Engineer: How does a nanobody grip a surface where hydrophobic side chains lie among charges of both signs? The site is formed largely by strands of a YggU family protein from Aspergillus.

The target is: MLRLLPQSLPKSASKLTPLYTLYLSCNTKPGARRPLPANASGTITAMRDDKVDVSVSAPPKDGEANTAVRRVFAKVFNTAPSNVEVIRGEKSREKVLRIEDLVLDFGRRELSGEERIEEGLRIVKGKLREHCL

The starting nanobody is: QVQLQESGGGLVQAGGSLRLSCAASRSISNIVANNWYRQPPGMQRELVATINGDGSTNYADSVKGRFTISRDRARNTVYLQMNSLKPEDTGVYYCNAMELPPNSVELVDYWGQGTQVTVSS

Predicted starting complex, target first:
């Protein structure tokens, strides 16, 4: 599941950069069975029907696996891990994440609200694929 | 099952105001967000306003400063206050609730049937 919603812009922002909230479902495999790339806490291994498969190198403890998953998606979206929250499935392989304050680059295109969400999801899927082994 | 029912639509002159209501048939305990969408004539449905589970709000640029989303948890009702209405605000307005049910990793959407808003010039 991938769901993208716009956020409010701060009135006092020096730049009017729109922010987005992303909800995504992922399936995780703690204790990776094969080597991960160097310096990676985990990696995306597949994308299926808007669901993301992630392998993590962290020991198979719920908290450590969740931290690794948060870092994977923080890297994908070039944001802080504190912006990535596990909102469901903290003790499960199947997790739902909320990613807040997401910045998306639409270039210089003029898009309607719905067109922006559709294009934003396309950009999100592209970023996920770029990080998939 | 949850049913959503919109009310408060109608015909209004430009510059006027309307308040839409979206009543849920029961409490939804795991609300991720409540949304208002609209579908202008001959166009695709577009997101207008969001109120998140934590109470924070987001608005489409076209309605920012004119529309206000709010939620009354005791009445299981979400509102859209629409001020300074323009002819381009004409369309069918749909309420939506996004729930993350217990023991689920999938968002569930509930939709209303829609209410017509017509803004005459």

Analyst: It has to cover the nonpolar patches while giving nearby polar groups suitable partners. Structures and outcomes here are computed rather than measured, with each replacement judged by its predicted interface. Numbering runs sequentially along each chain, not by an antibody scheme.

Engineer: What does S104W do in CDR3?

Analyst: It is predicted to be strongly deleterious. Ser104 hydrogen-bonds through its backbone to target Arg88, and with tryptophan the model finds no reliable placement for the binder. The large ring may not fit this loop.

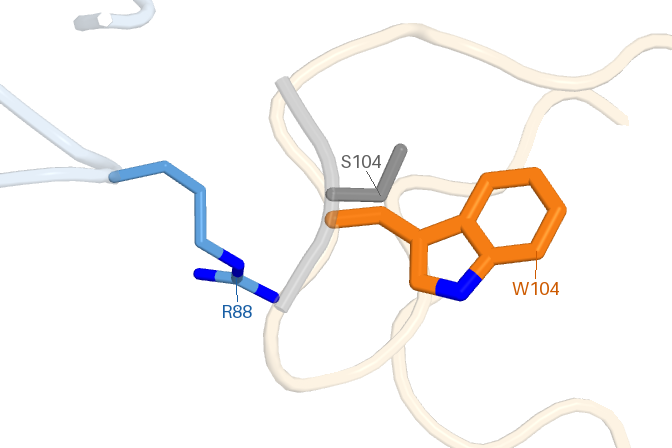
S104W beside target Arg88, with the old side chain gray, the new one orange and target residues blue. The close-ups each come from a single predicted structure, whose polar contacts are dashed; the discussion ignores those that don't recur across predictions.

Engineer: And A33I, in CDR1?

Analyst: That candidate is a poorer predicted binder. Ala33 only grazes target Leu5. Isoleucine packs against it and binder Asn58 gains contact with target Ser8, but binder Met98 loses target Tyr23, which may outweigh both gains.

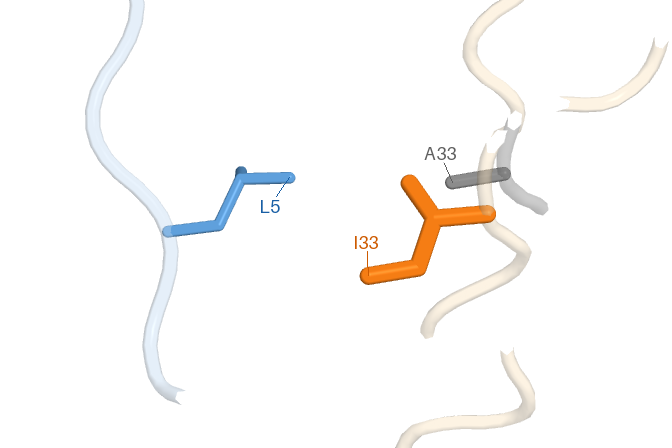
A33I with target Leu5.

Engineer: What about V32L next door?

Analyst: It is predicted to bind worse. Val32 rests against target Tyr23, while the leucine candidate has no dependable pose, so its contacts cannot tell us why.

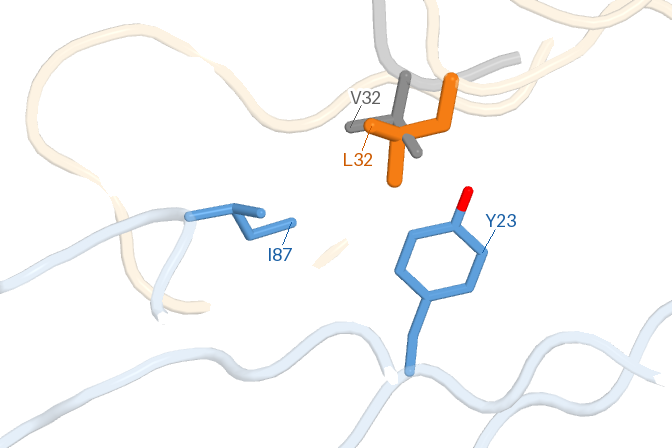
V32L with target Tyr23 and Ile87.

Engineer: How does L100R fare in CDR3?

Analyst: It is far less likely to bind, by the model. Leu100 nestles against target Ile87, Arg88 and Val96, and its backbone hydrogen-bonds to Arg88. Arginine yields no trustworthy pose, plausibly because it brings a positive charge into a greasy patch beside another arginine.

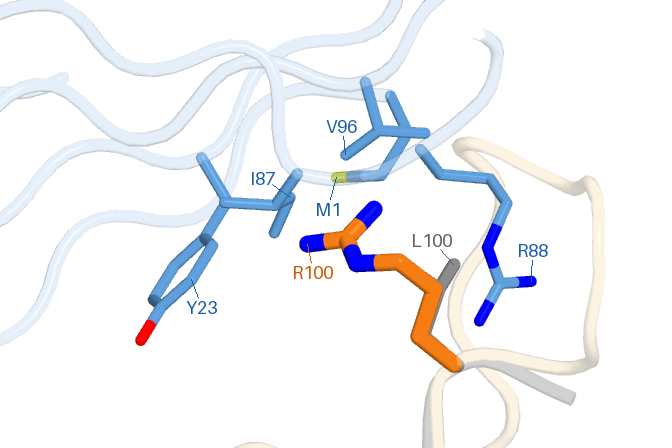
L100R laid onto the earlier design's pose, with target Met1, Tyr23, Ile87, Arg88 and Val96.

Engineer: And P102D, in the same loop?

Analyst: It is predicted to be neutral. Either residue only brushes target Arg88. Binder Tyr59 and Lys64 gain contacts with target Ser8 and Lys11, while binder Leu100 loses target Ile87 and Ser104 loses its bond to target Arg88. These may cancel out, and proline stays.

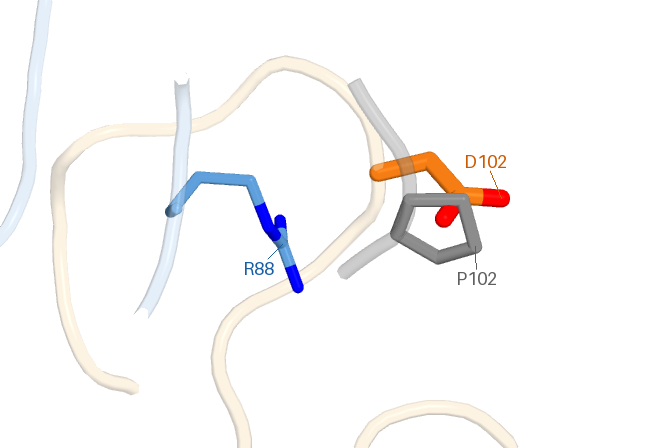
P102D with target Arg88.

Engineer: What does A33M give?

Analyst: A poorer predicted binder. Alanine's faint contact with target Leu5 gives way to a complex too uncertain to interpret. The starting sequence is still the best design so far.

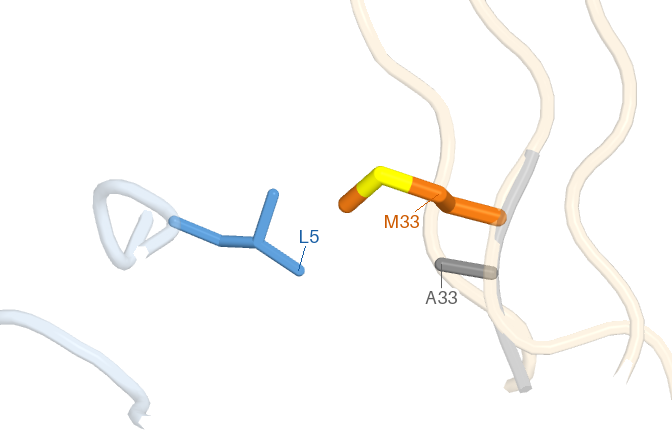
A33M with target Leu5.

Engineer: What happens with V105N in CDR3?

Analyst: It is predicted to be beneficial and is carried forward. Val105 lies against target Glu94 and Val96, with a backbone hydrogen bond to target Ser25. Asparagine lacks that bond here, but keeps the Val96 contact and hydrogen-bonds to Glu94. A small, neutral amide may suit this partly polar spot.

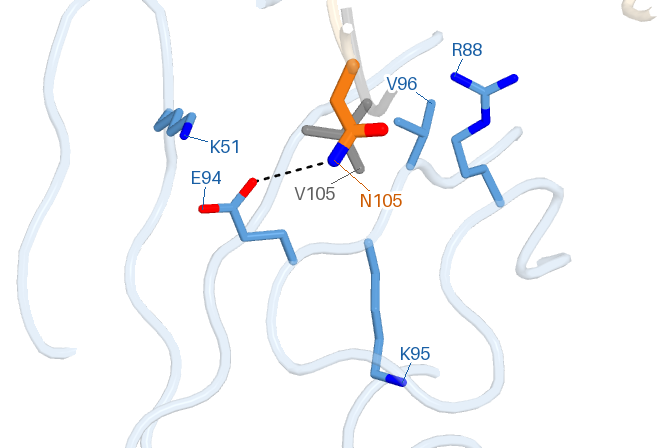
V105N with target Lys51, Arg88, Glu94, Lys95 and Val96.

Engineer: With Asn105 in place, what about P102G?

Analyst: It is predicted to bind worse. Glycine, like proline, scarcely reaches target Arg88, and binder Asp61 loses its packing against target Leu9. The local contacts offer no explanation, though glycine might make the loop too flexible.

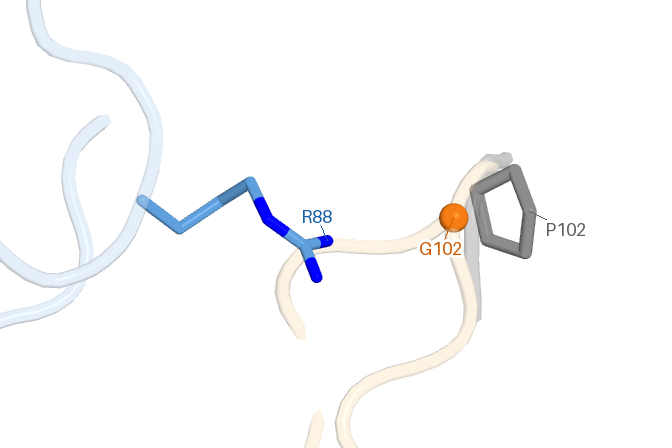
P102G with target Arg88.

Engineer: And A33R?

Analyst: This is a better predicted binder, making V105N+A33R the best design so far. Ala33 here only skims target Tyr23, whereas arginine lies along target Leu5 and hydrogen-bonds to the backbone of target Pro6. Binder Asp61 loses target Leu9, and Asn105 its bond to target Glu94. Since isoleucine and methionine fare poorly in the starting design, the benefit probably depends on arginine's polar tip as well as its reach.

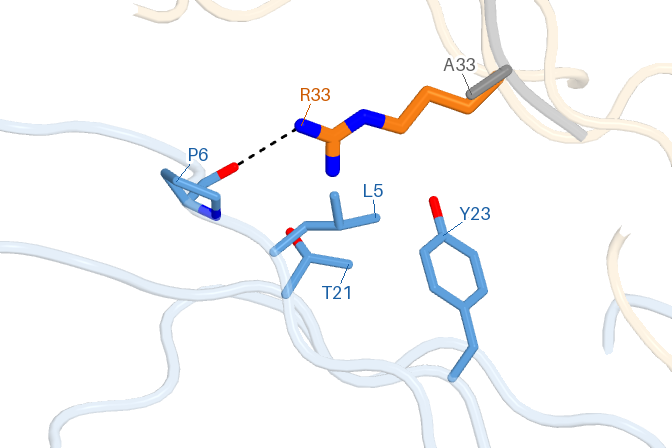
A33R with target Leu5, Pro6, Thr21 and Tyr23.

Engineer: How does R33T compare with that?

Analyst: It is predicted to bind far worse, so arginine stays. Threonine gives up target Leu5 and Pro6 and hardly meets target Tyr23. The binder shifts, gaining contacts with target Ser8 and Leu9 but losing others at Gln7 and Pro10. Polarity without length seems insufficient.

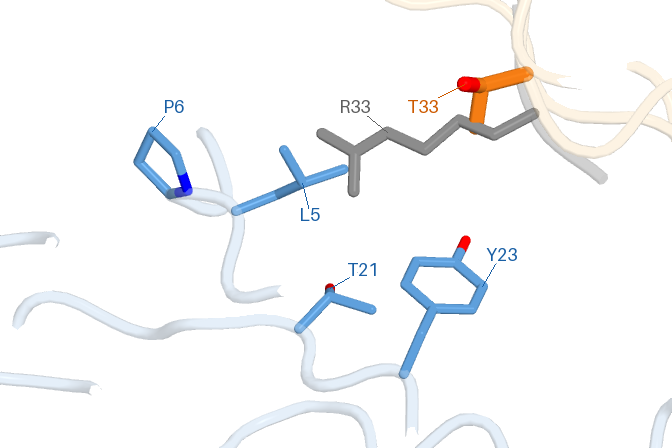
R33T with target Leu5, Pro6, Thr21 and Tyr23.

Engineer: What does N105R do?

Analyst: It is predicted to be deleterious. In the best design so far, Asn105 hydrogen-bonds to target Ser25 and Arg88 and touches Val96. Arginine drops the Arg88 bond but adds bonds to target Cys26 and Asn27 and a salt bridge to Glu94. It also approaches target Lys51, so repulsion may offset those extra contacts.

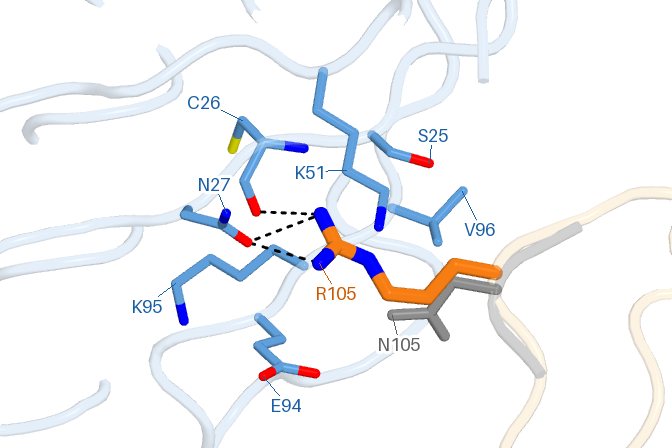
N105R with target Ser25, Cys26, Asn27, Lys51, Glu94 and Val96.

Engineer: What about D54K, a charge reversal in CDR2?

Analyst: That candidate is more likely to bind, by the model, and becomes the best design so far. Asp54 forms a salt bridge with target Arg98; lysine instead pairs with target Glu85 and packs against it. Binder Leu47 and Asn58 gain contacts with target Gln7, and binder Ser62 with target Lys11, although Arg33 leaves target Leu5. The benefit may come from both the new pairing and these wider adjustments.

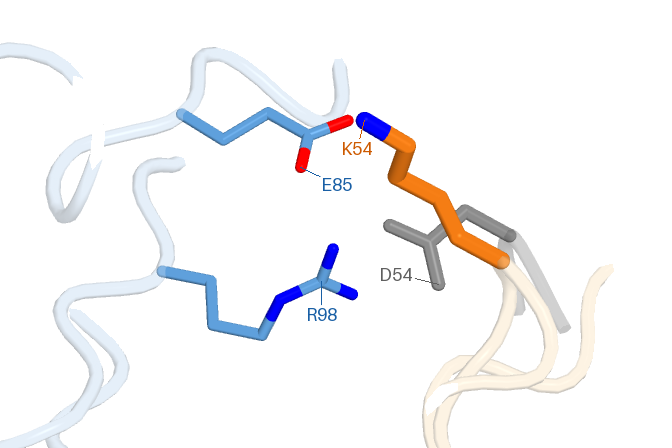
D54K with target Glu85 and Arg98.

Engineer: And N52Y, nearby in CDR2?

Analyst: It is a much poorer predicted binder. Both residues lean on target Arg98, but tyrosine lacks asparagine's hydrogen bond to target Glu100. Binder Arg33 gains target Tyr23 while losing its bonds to Pro6 and Thr21, and binder Lys54 stops packing against target Glu85. The ring appears to disturb a shared polar network.

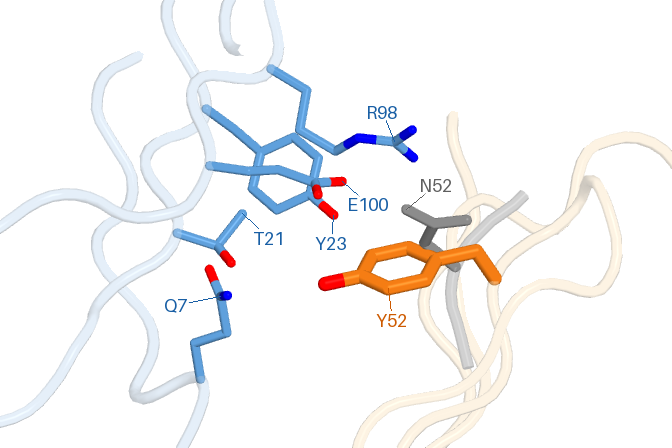
N52Y with target Gln7, Thr21, Tyr23, Arg98 and Glu100.

Engineer: How does L100F fare?

Analyst: It is predicted to be strongly deleterious. Phenylalanine keeps leucine's contacts and adds target Met1 and Tyr23. Despite some gains elsewhere, binder Val32, Arg33 and Leu47 lose contacts with target Ile87, Thr21 and Pro6, respectively. The extra bulk may change how the rest of the binder sits.

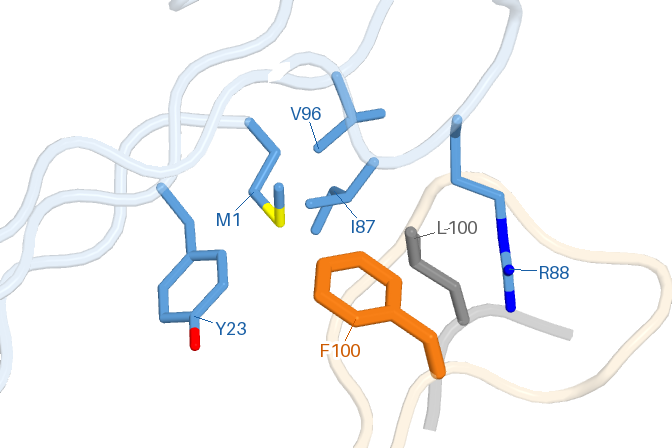
L100F with target Met1, Tyr23, Ile87, Arg88 and Val96.

Engineer: What about T50K in CDR2?

Analyst: It is predicted to bind far worse. Thr50 makes only marginal contact with target Gln7, and lysine leaves the pose uncertain. Perhaps there is no room for a long, charged side chain.

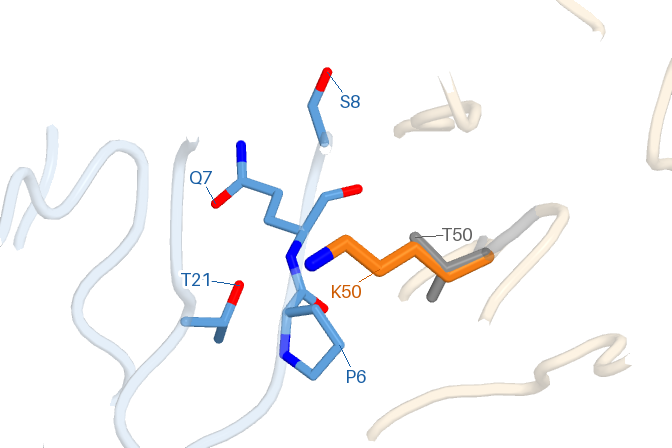
T50K laid onto the earlier design's pose, with target Pro6, Gln7, Ser8 and Thr21.

Engineer: What does P102D do alongside Arg33, Lys54 and Asn105?

Analyst: Again it is predicted to be neutral, and it is not kept. Like proline, aspartate stays at the fringe of target Arg88, forming no salt bridge despite the opposite charges.

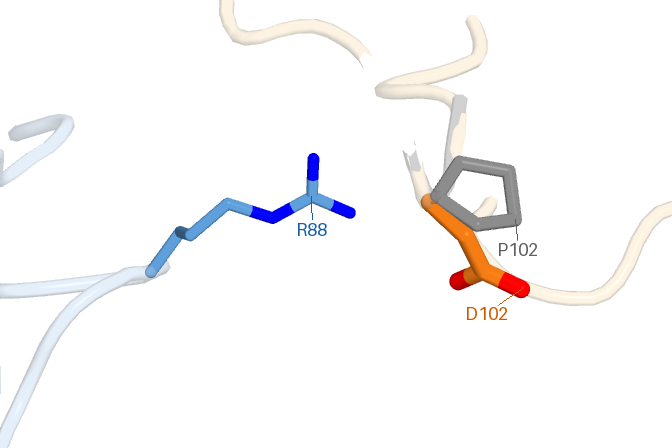
P102D beside target Arg88.

Engineer: And L100I?

Analyst: It is far less likely to bind, by the model. Isoleucine retains target Ile87 and Arg88, including the backbone bond, but misses Val96. Binder Arg33 also loses target Thr21, and binder Asn52 loses target Arg98 and Glu100. Leucine and isoleucine are isomers, so shape probably matters here as well as hydrophobicity.

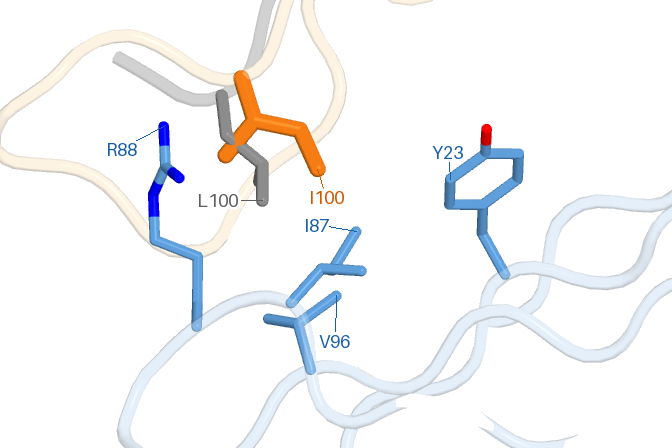
L100I with target Tyr23, Ile87, Arg88 and Val96.

Engineer: Which design is best overall?

Analyst: A33R+D54K+V105N, which is predicted to bind far better than the start and has a confidently modelled interface.

Its sequence is: QVQLQESGGGLVQAGGSLRLSCAASRSISNIVRNNWYRQPPGMQRELVATINGKGSTNYADSVKGRFTISRDRARNTVYLQMNSLKPEDTGVYYCNAMELPPNSNELVDYWGQGTQVTVSS

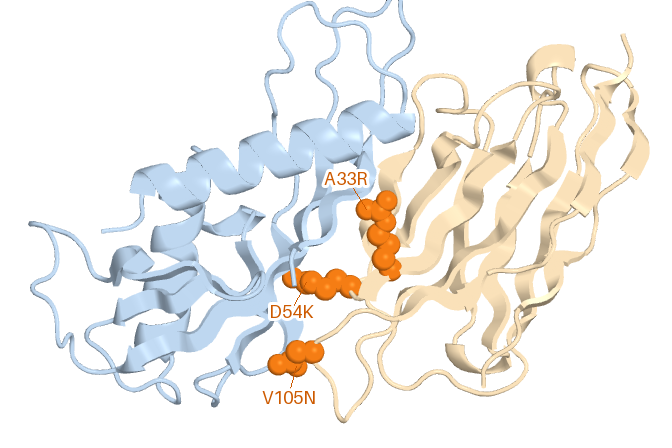
The whole final complex, with the target pale blue, the binder pale orange and side chains that differ from the start as orange spheres.

Engineer: So what does this target want from a binder?

Analyst: The predictions favor a closely fitted hydrophobic center. Binder Val32, Met98, Leu100 and Leu107 together cover target Met1, Leu5, Tyr23, Ile87 and Val96, with leucine preferred at position 100 over every alternative tried. The CDR3 backbone hydrogen-bonds to target Arg88, and binder Asp109 pairs with target Arg3. Binder Leu47, Asn58, Tyr59, Asp61 and Ser62 line the target stretch from Pro6 to Lys11.

Around that center, they favor polar side chains of suitable reach: a long donor, Arg33, for target Pro6 and Thr21; a compact amide, Asn52, for target Glu100; a positive Lys54 for target Glu85; and a neutral Asn105 beside target Arg88 and Val96.

In the binder, they argue against large rings at 52, 100 and 104, lysine at 50, arginine at 100 or 105, leucine at 32, nonpolar or short residues at 33, and glycine at 102, where proline and aspartate fare alike. Added contacts alone are a poor guide, so check what each replacement costs the rest of the predicted interface.